Scientist: The target is a 4Fe-4S binding domain protein from Enterocloster, possibly just one domain of it.

Its sequence: MRQVGLYTEWEICTGCNACQIACKDAHDLPLGVNLLKVRCRETRENGQITVRFQPETCRQCRNAPCARACLAGALFFRADGTVGYRRELCSGCGSCRSACPFGQIYPARPQSGIYRCDGCYERRKRGEEPVCVLACPVNCLRFGARDEREEACP

The starting binder, an 89-residue minibinder: GKLYKIIRKILFDQMAILNSILKQIYVFVRKNGKKGKKIIKKILKILRKIAKKLLKIAKKVLSKKHFKHFLEQYNIFEENHKKIIKLLN

A model of the two together, with the target as the first chain:
Amino acid sequence: MRQVGLYTEWEICTGCNACQIACKDAHDLPLGVNLLKVRCRETRENGQITVRFQPETCRQCRNAPCARACLAGALFFRADGTVGYRRELCSGCGSCRSACPFGQIYPARPQSGIYRCDGCYERRKRGEEPVCVLACPVNCLRFGARDEREEACP
Amino acid sequence: GKLYKIIRKILFDQMAILNSILKQIYVFVRKNGKKGKKIIKKILKILRKIAKKLLKIAKKVLSKKHFKHFLEQYNIFEENHKKIIKLLN
């Protein structure tokens, strides 16, 4: 079945952070917590340097290690291919954070729980785009099924 | 209120534009080295003046919480500005 997640057209991203800011504001995230982060990547190929900016967030893994590690059942698989989170079931054990190979899960201090990208599930249920997609001034973000060229989660 | 949310969005959008411009200058300098060093330094000086004016406005207008978030974006600007200057020197 298809992998669902945030799709980035890296060639046109300018690195402005509008998506990161929108996500932080919409989800009332504390200082220092960013669920979407714009990464600068440099590569050298045939003596030429390419610099690109890529927004990165939770990949909504199909066989999510975080959900598999969650014995309390707080992290679960949704029918739409995303991973959900029930804070009231979270024991605060941190197994999900250790299990995520991409470092996309953050502790919610001082309370027990976590912050992670949920794909803006409530917005998507209403037929609305994730806030990061809406905020991008160059329209380089899409949320949905990924094609085969995109990197899949483990 | 509503007016505060609009002002907040405008300030953050302006900071994002400045970071975008600065990052594109970074891309140019990484690709071309010190080519155009003199004009690039002039542009960087102007951008920094604008960013500092935005920071002053943000400090006066935003709540303490939102100003701390704005300061995060301003510090990204300053870090990249320093990085570009170092590459040109």

Where do they meet?

Colleague: The binder's first and third helices cover the target's Thr14 to Asn34 stretch and nearby strands bearing Glu42, Val51 and Phe53. All structures and binding effects here are predicted by computation, not measured.

Scientist: The first step is R30K with Q73L. Binder Arg30 pairs with target Glu42 and touches Val51, while binder Gln73 hydrogen-bonds to Asn17 and touches Ile21. What happens?

Colleague: Predicted affinity is about the same, so the parent sequence, our best so far, stays. Lysine keeps the salt bridge, and leucine lies against Asn17 and Ile21, perhaps offsetting the lost hydrogen bond.

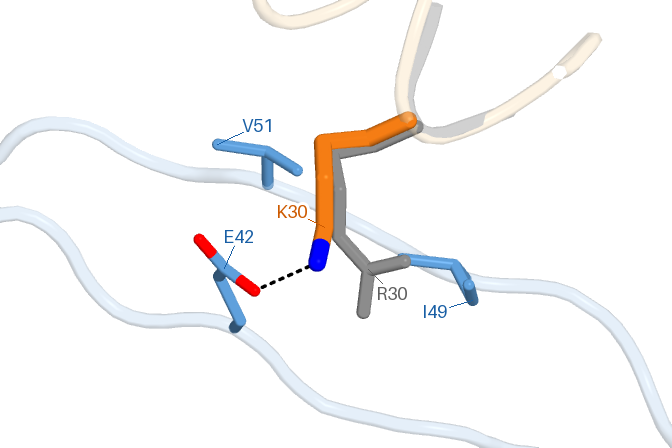
R30K beside target Glu42, Ile49 and Val51, with the old side chain gray, the new one orange and target residues blue. Only one of the repeated predictions is pictured each time, with dashes for its possible hydrogen bonds; only those that persist from model to model count as bonds in the text.

Scientist: What about A16K with K68M? Binder Ala16 rests against target Cys16 and Ala18, and binder Lys68 against Leu31.

Colleague: The predicted effect is negative, and both are dropped. Methionine still meets Leu31, but the new lysine trades Cys16 for Ile21. A long, charged side chain may fit poorly there, though neither change is isolated.

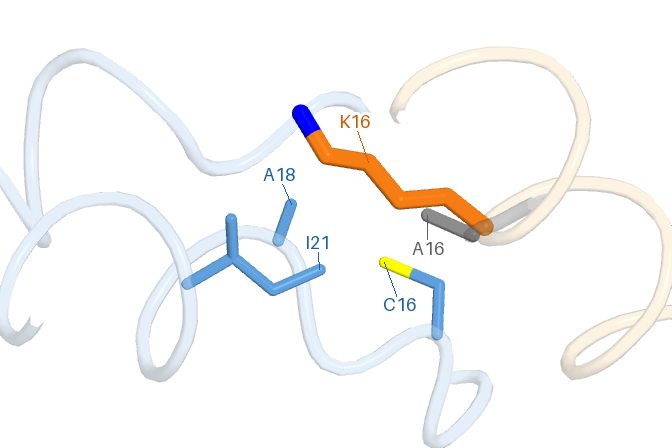
A16K with target Cys16, Ala18 and Ile21.

Scientist: Next is N19Q. The binder's Asn19 only grazes target Cys16.

Colleague: Predicted affinity is higher, and Gln19 joins the parent sequence. It settles against Cys16, possibly because it reaches one carbon farther.

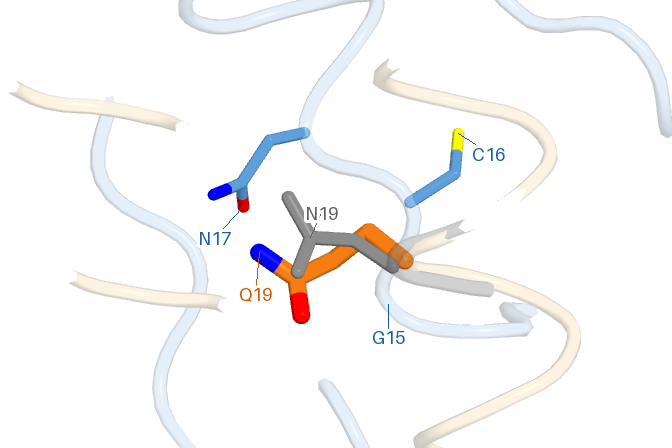
N19Q with target Gly15, Cys16 and Asn17.

Scientist: And R8F with H69T? Binder Arg8 forms a salt bridge with target Asp25, and binder His69 leans on Lys24.

Colleague: The predicted effect is neutral, so neither stays. Phenylalanine touches Asp25 and threonine touches Lys24. A new hydrogen bond from binder His66 to Asp25 may compensate for the salt bridge.

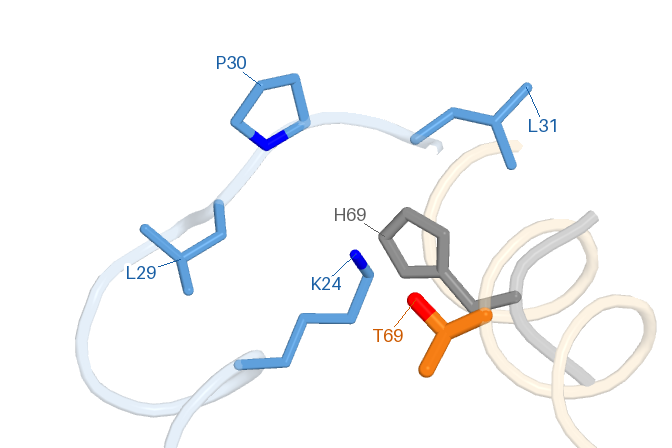
H69T with target Lys24, Leu29, Pro30 and Leu31.

Scientist: Now K23R with Q73Y. Binder Lys23 bonds to the target's Gly15 backbone and touches Phe53, while Gln73 still meets Asn17 and Ile21.

Colleague: Both are carried forward, as the predicted effect is positive. Arginine preserves lysine's contacts. Tyrosine lies against Asn17 and Ile21 and hydrogen-bonds to the backbone of target Cys16 and Ala18. Those bonds may help, but the credit belongs to the pair.

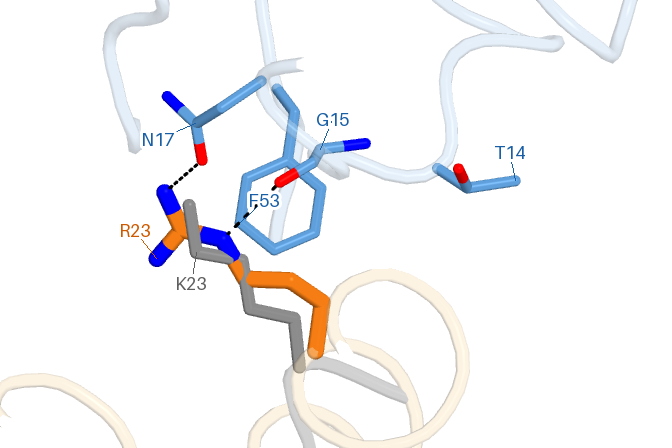
K23R with target Thr14, Gly15, Asn17 and Phe53.

Scientist: What of Q24H with Y73M? Binder Gln24 bonds to the target's Thr14 backbone, and Tyr73 has the contacts you just described.

Colleague: Predicted affinity is much lower, and the parent sequence stands. Histidine merely touches Thr14, and methionine keeps only Ile21. Losing backbone bonds from both helices might matter, but the contacts don't establish the cause.

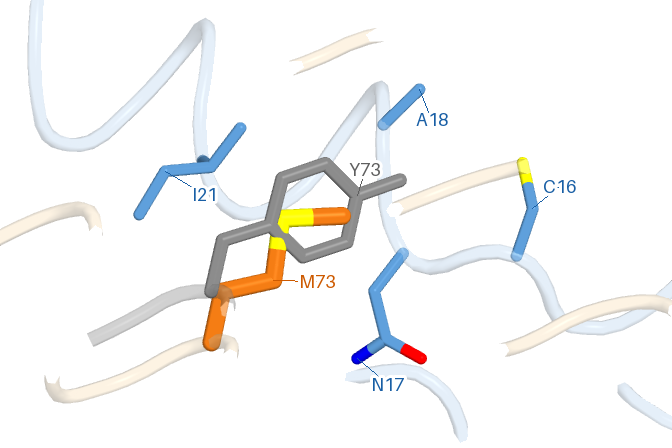
Y73M with target Cys16, Asn17, Ala18 and Ile21.

Scientist: Then comes A16L alone. Binder Ala16 now just brushes target Cys16 and Ala18.

Colleague: The predicted effect is strongly negative, so alanine stays. Leucine touches Cys16, but binder Ser20 and Gln24 lose their bonds to Thr14, and Tyr73 its bond to Ala18. Extra bulk probably displaces the helix, which would fit the lysine result too.

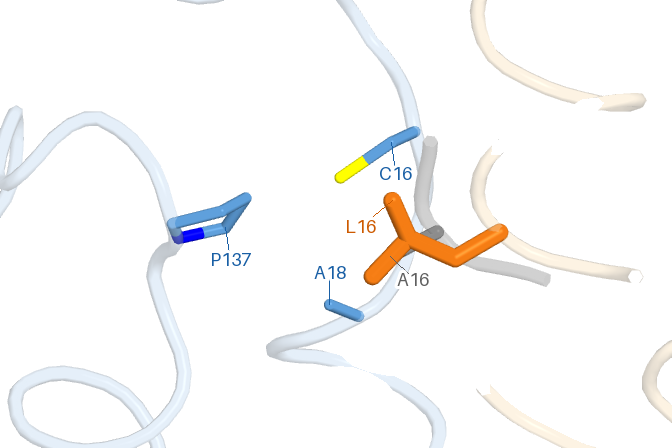
A16L with target Cys16, Ala18 and Pro137.

Scientist: How about Q19N with H66N? Binder Gln19 touches target Cys16 and now bonds to Asn17, while binder His66 hardly reaches Asp25.

Colleague: Predicted affinity barely moves, and neither is kept. Asn19 holds those contacts and bonds to the Cys16 backbone, while Asn66 bonds to Asp25. So glutamine's length isn't clearly needed in this setting.

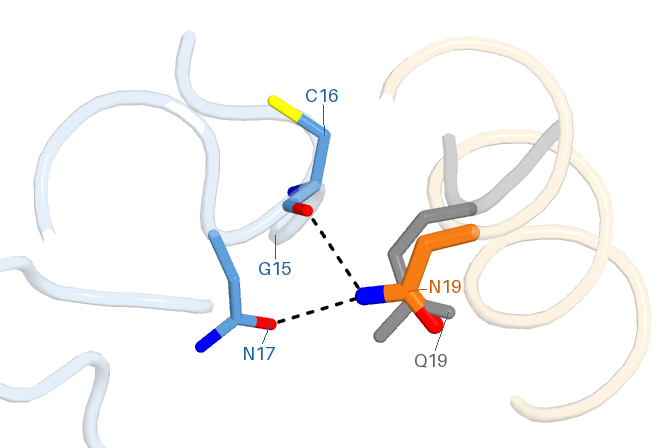
Q19N with target Gly15, Cys16 and Asn17.

Scientist: The next step is F12Y with H69Y. Binder Phe12 sits on target Ile21, and His69 touches Lys24 and bonds to Asp25.

Colleague: Predicted affinity is higher, and both enter the parent sequence. Tyr12 keeps Ile21 and hydrogen-bonds to Asp25. Tyr69 spreads across Lys24, Asp25, Leu29 and Leu31, bonding to the Leu29 backbone. Rings tipped with hydroxyls seem to suit this partly greasy, partly polar surface, though their shares are unknown.

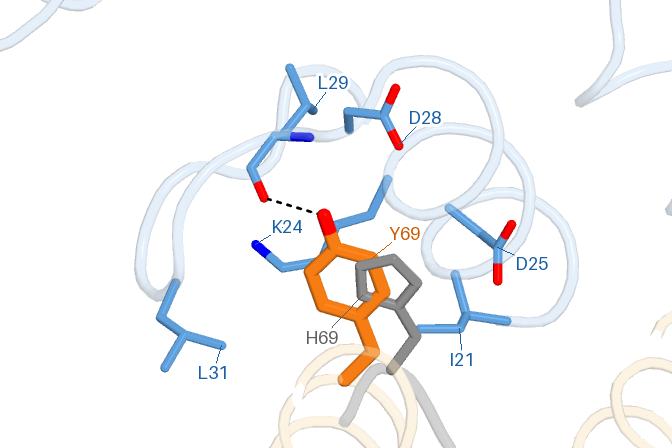
H69Y with target Ile21, Lys24, Asp25, Asp28, Leu29 and Leu31.

Scientist: And R30M with Y73D? Binder Arg30 pairs with target Glu42 and touches Ile49 and Val51, near the like-charged Arg44. Tyr73 bonds to the Cys16 backbone and covers Asn17 and Ile21.

Colleague: The predicted effect is neutral, so we keep the parent sequence. Methionine retains Ile49 and Val51, and aspartate only Ile21. Binder Lys83 now pairs with Glu42, which, with less repulsion from Arg44, may balance the losses.

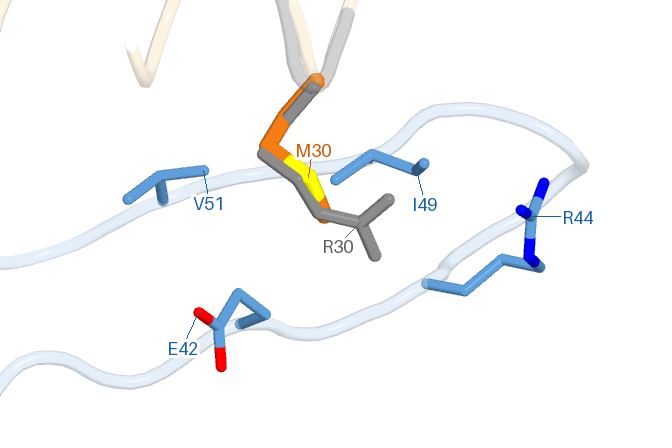
R30M with target Glu42, Arg44, Ile49 and Val51.

Scientist: What does K68R do? Binder Lys68 rests on target Leu31.

Colleague: It leaves predicted affinity about level and isn't adopted. Arginine touches Leu31 too, presumably through a similar hydrocarbon stem.

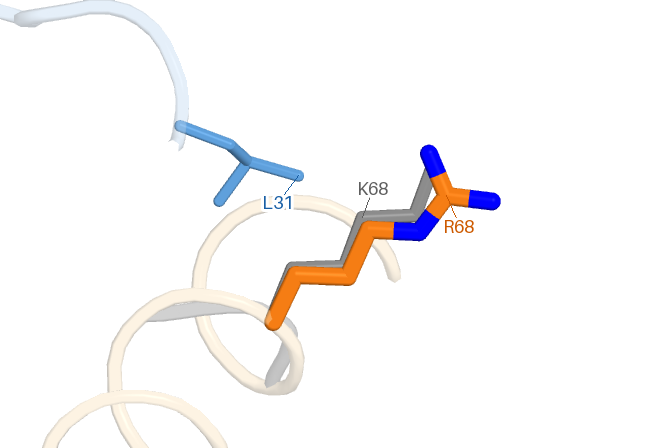
K68R with target Leu31.

Scientist: And S20F? Binder Ser20 hydrogen-bonds to target Thr14.

Colleague: Serine stays, since the predicted effect is neutral. Phenylalanine lies against Thr14, perhaps making up for the lost serine bond and that of binder Gln24.

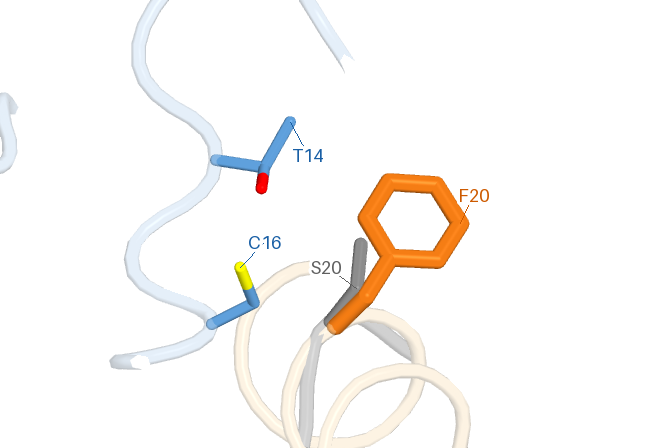
S20F with target Thr14 and Cys16.

Scientist: What about Q24S, where binder Gln24 bonds to the target's Thr14 backbone?

Colleague: Predicted affinity is essentially unchanged, and glutamine remains. Serine makes no lasting contact, so that bond appears dispensable on its own.

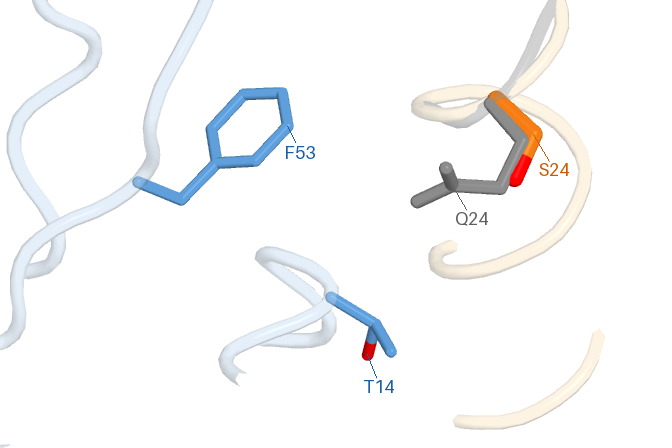
Q24S with target Thr14 and Phe53.

Scientist: Now Y69K with Y73K. Binder Tyr69 spans target Lys24, Asp25, Leu29 and Leu31, and Tyr73 meets Cys16, Asn17 and Ile21.

Colleague: Predicted affinity is far lower, so both are discarded. Lys69 keeps Lys24 and pairs with Asp28, but loses the leucines and Asp25. Lys73 still touches Asn17 and Ile21, bonding to the Asn17 backbone. A salt bridge may be a poor substitute for the ring's broad coverage, though either lysine could contribute.

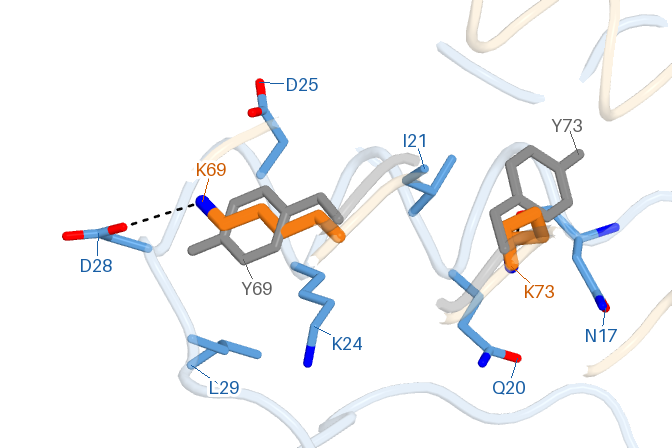
Y69K and Y73K with target Asn17, Gln20, Ile21, Lys24, Asp25, Asp28 and Leu29.

Scientist: How do R23T and V27W fare? Binder Arg23 bonds to target Asn17 and the Gly15 backbone and touches Phe53. Binder Val27 sits on Val51 and Phe53.

Colleague: Their predicted effect is neutral, and neither is retained. Threonine bonds to the Thr14 backbone and still touches Gly15 and Phe53, while tryptophan keeps Val51. Continued cover of those hydrophobic residues may be enough.

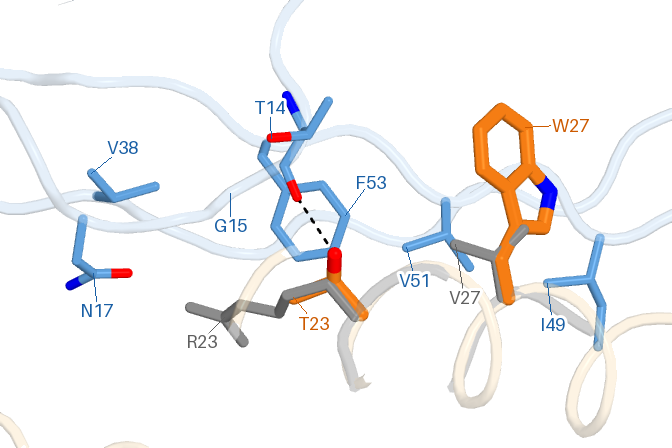
R23T and V27W with target Thr14, Gly15, Asn17, Val38, Ile49, Val51 and Phe53.

Scientist: And K68Q, replacing the binder lysine on target Leu31?

Colleague: Predicted affinity holds steady, as does the parent sequence. Glutamine also touches Leu31, suggesting charge matters little here.

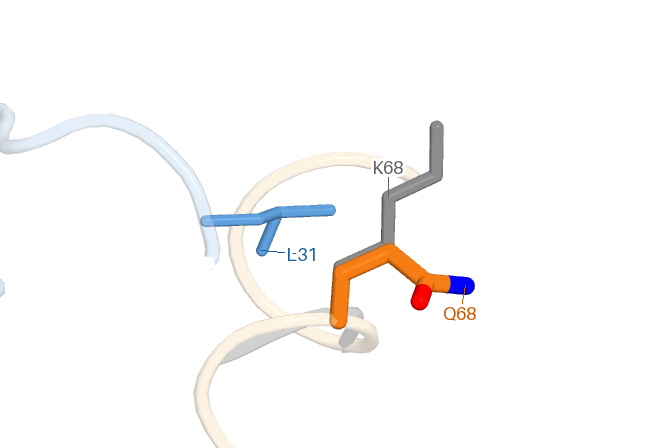
K68Q with target Leu31.

Scientist: What about Q24V with Y73E? Binder Gln24 bonds to the target's Thr14 backbone, and Tyr73 meets Cys16, Asn17 and Ile21.

Colleague: The predicted effect is neutral, so both are set aside. Valine has no steady partner. Glutamate keeps Ile21 and bonds to target Asn17 and Gln20, which may replace tyrosine's contribution.

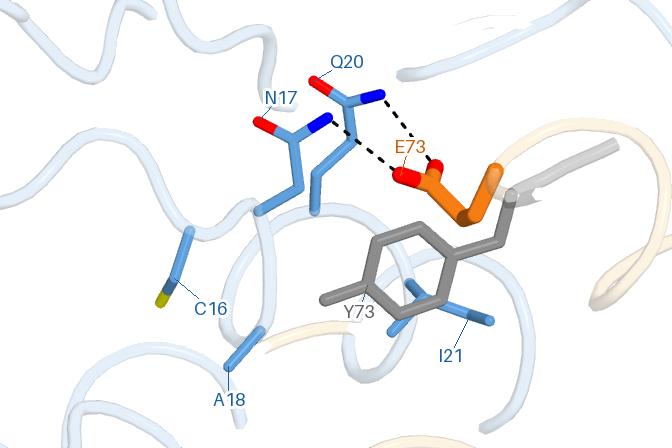
Y73E with target Cys16, Asn17, Ala18, Gln20 and Ile21.

Scientist: And Y73I alone, replacing the binder tyrosine against target Cys16, Asn17 and Ile21?

Colleague: Predicted affinity is about the same, and tyrosine stays. Isoleucine touches only Ile21, so the ring and its backbone bond appear optional. That leaves the large predicted loss with Q24H and Y73M unexplained.

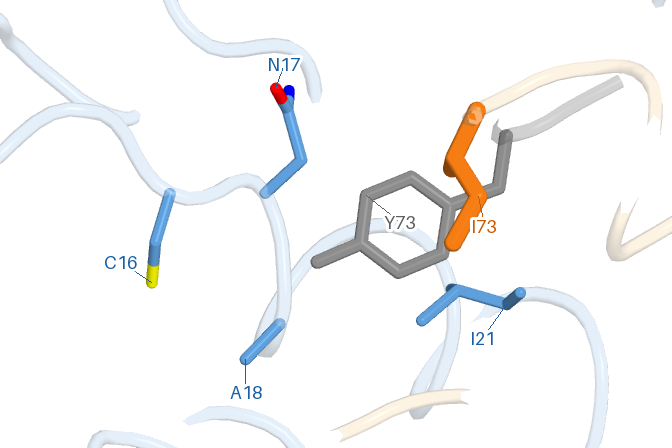
Y73I with target Cys16, Asn17, Ala18 and Ile21.

Scientist: Which design is best overall?

Colleague: The one carrying F12Y, N19Q, K23R, H69Y and Q73Y. Its predicted affinity is much higher than the starting binder's, and its interface is modelled confidently.

Its sequence: GKLYKIIRKILYDQMAILQSILRQIYVFVRKNGKKGKKIIKKILKILRKIAKKLLKIAKKVLSKKHFKYFLEYYNIFEENHKKIIKLLN

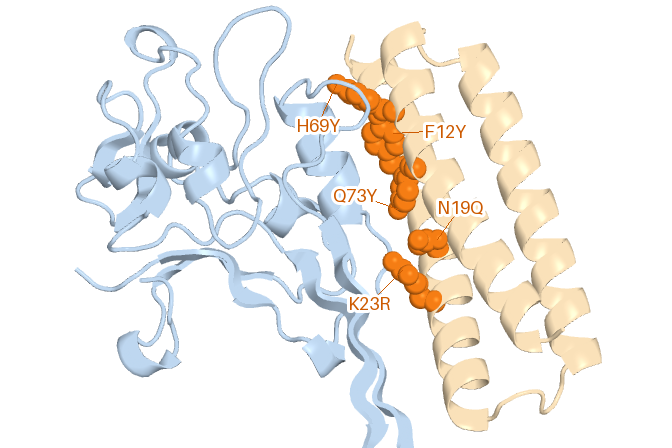
The final complex, with the target pale blue, the binder pale orange and side chains that differ from the start as orange spheres.

Scientist: So what does this target want?

Colleague: The predictions favor tyrosines together at binder positions 12 and 69, covering the target from Ile21 to Leu31 and bonding to Asp25 and the Leu29 backbone. They favor a small residue at binder position 16, an amide at 19, and Arg23 alongside Tyr73, though both of those tolerate some substitutes. Binder Tyr26, Val27 and Arg30 cover the strands around Glu42 and Val51, while Arg8, Lys65 and Glu72 supply salt bridges. Binder positions 20, 24 and 68 look more forgiving. The predictions argue against bulk at 16, lysines at both 69 and 73, and His24 combined with Met73.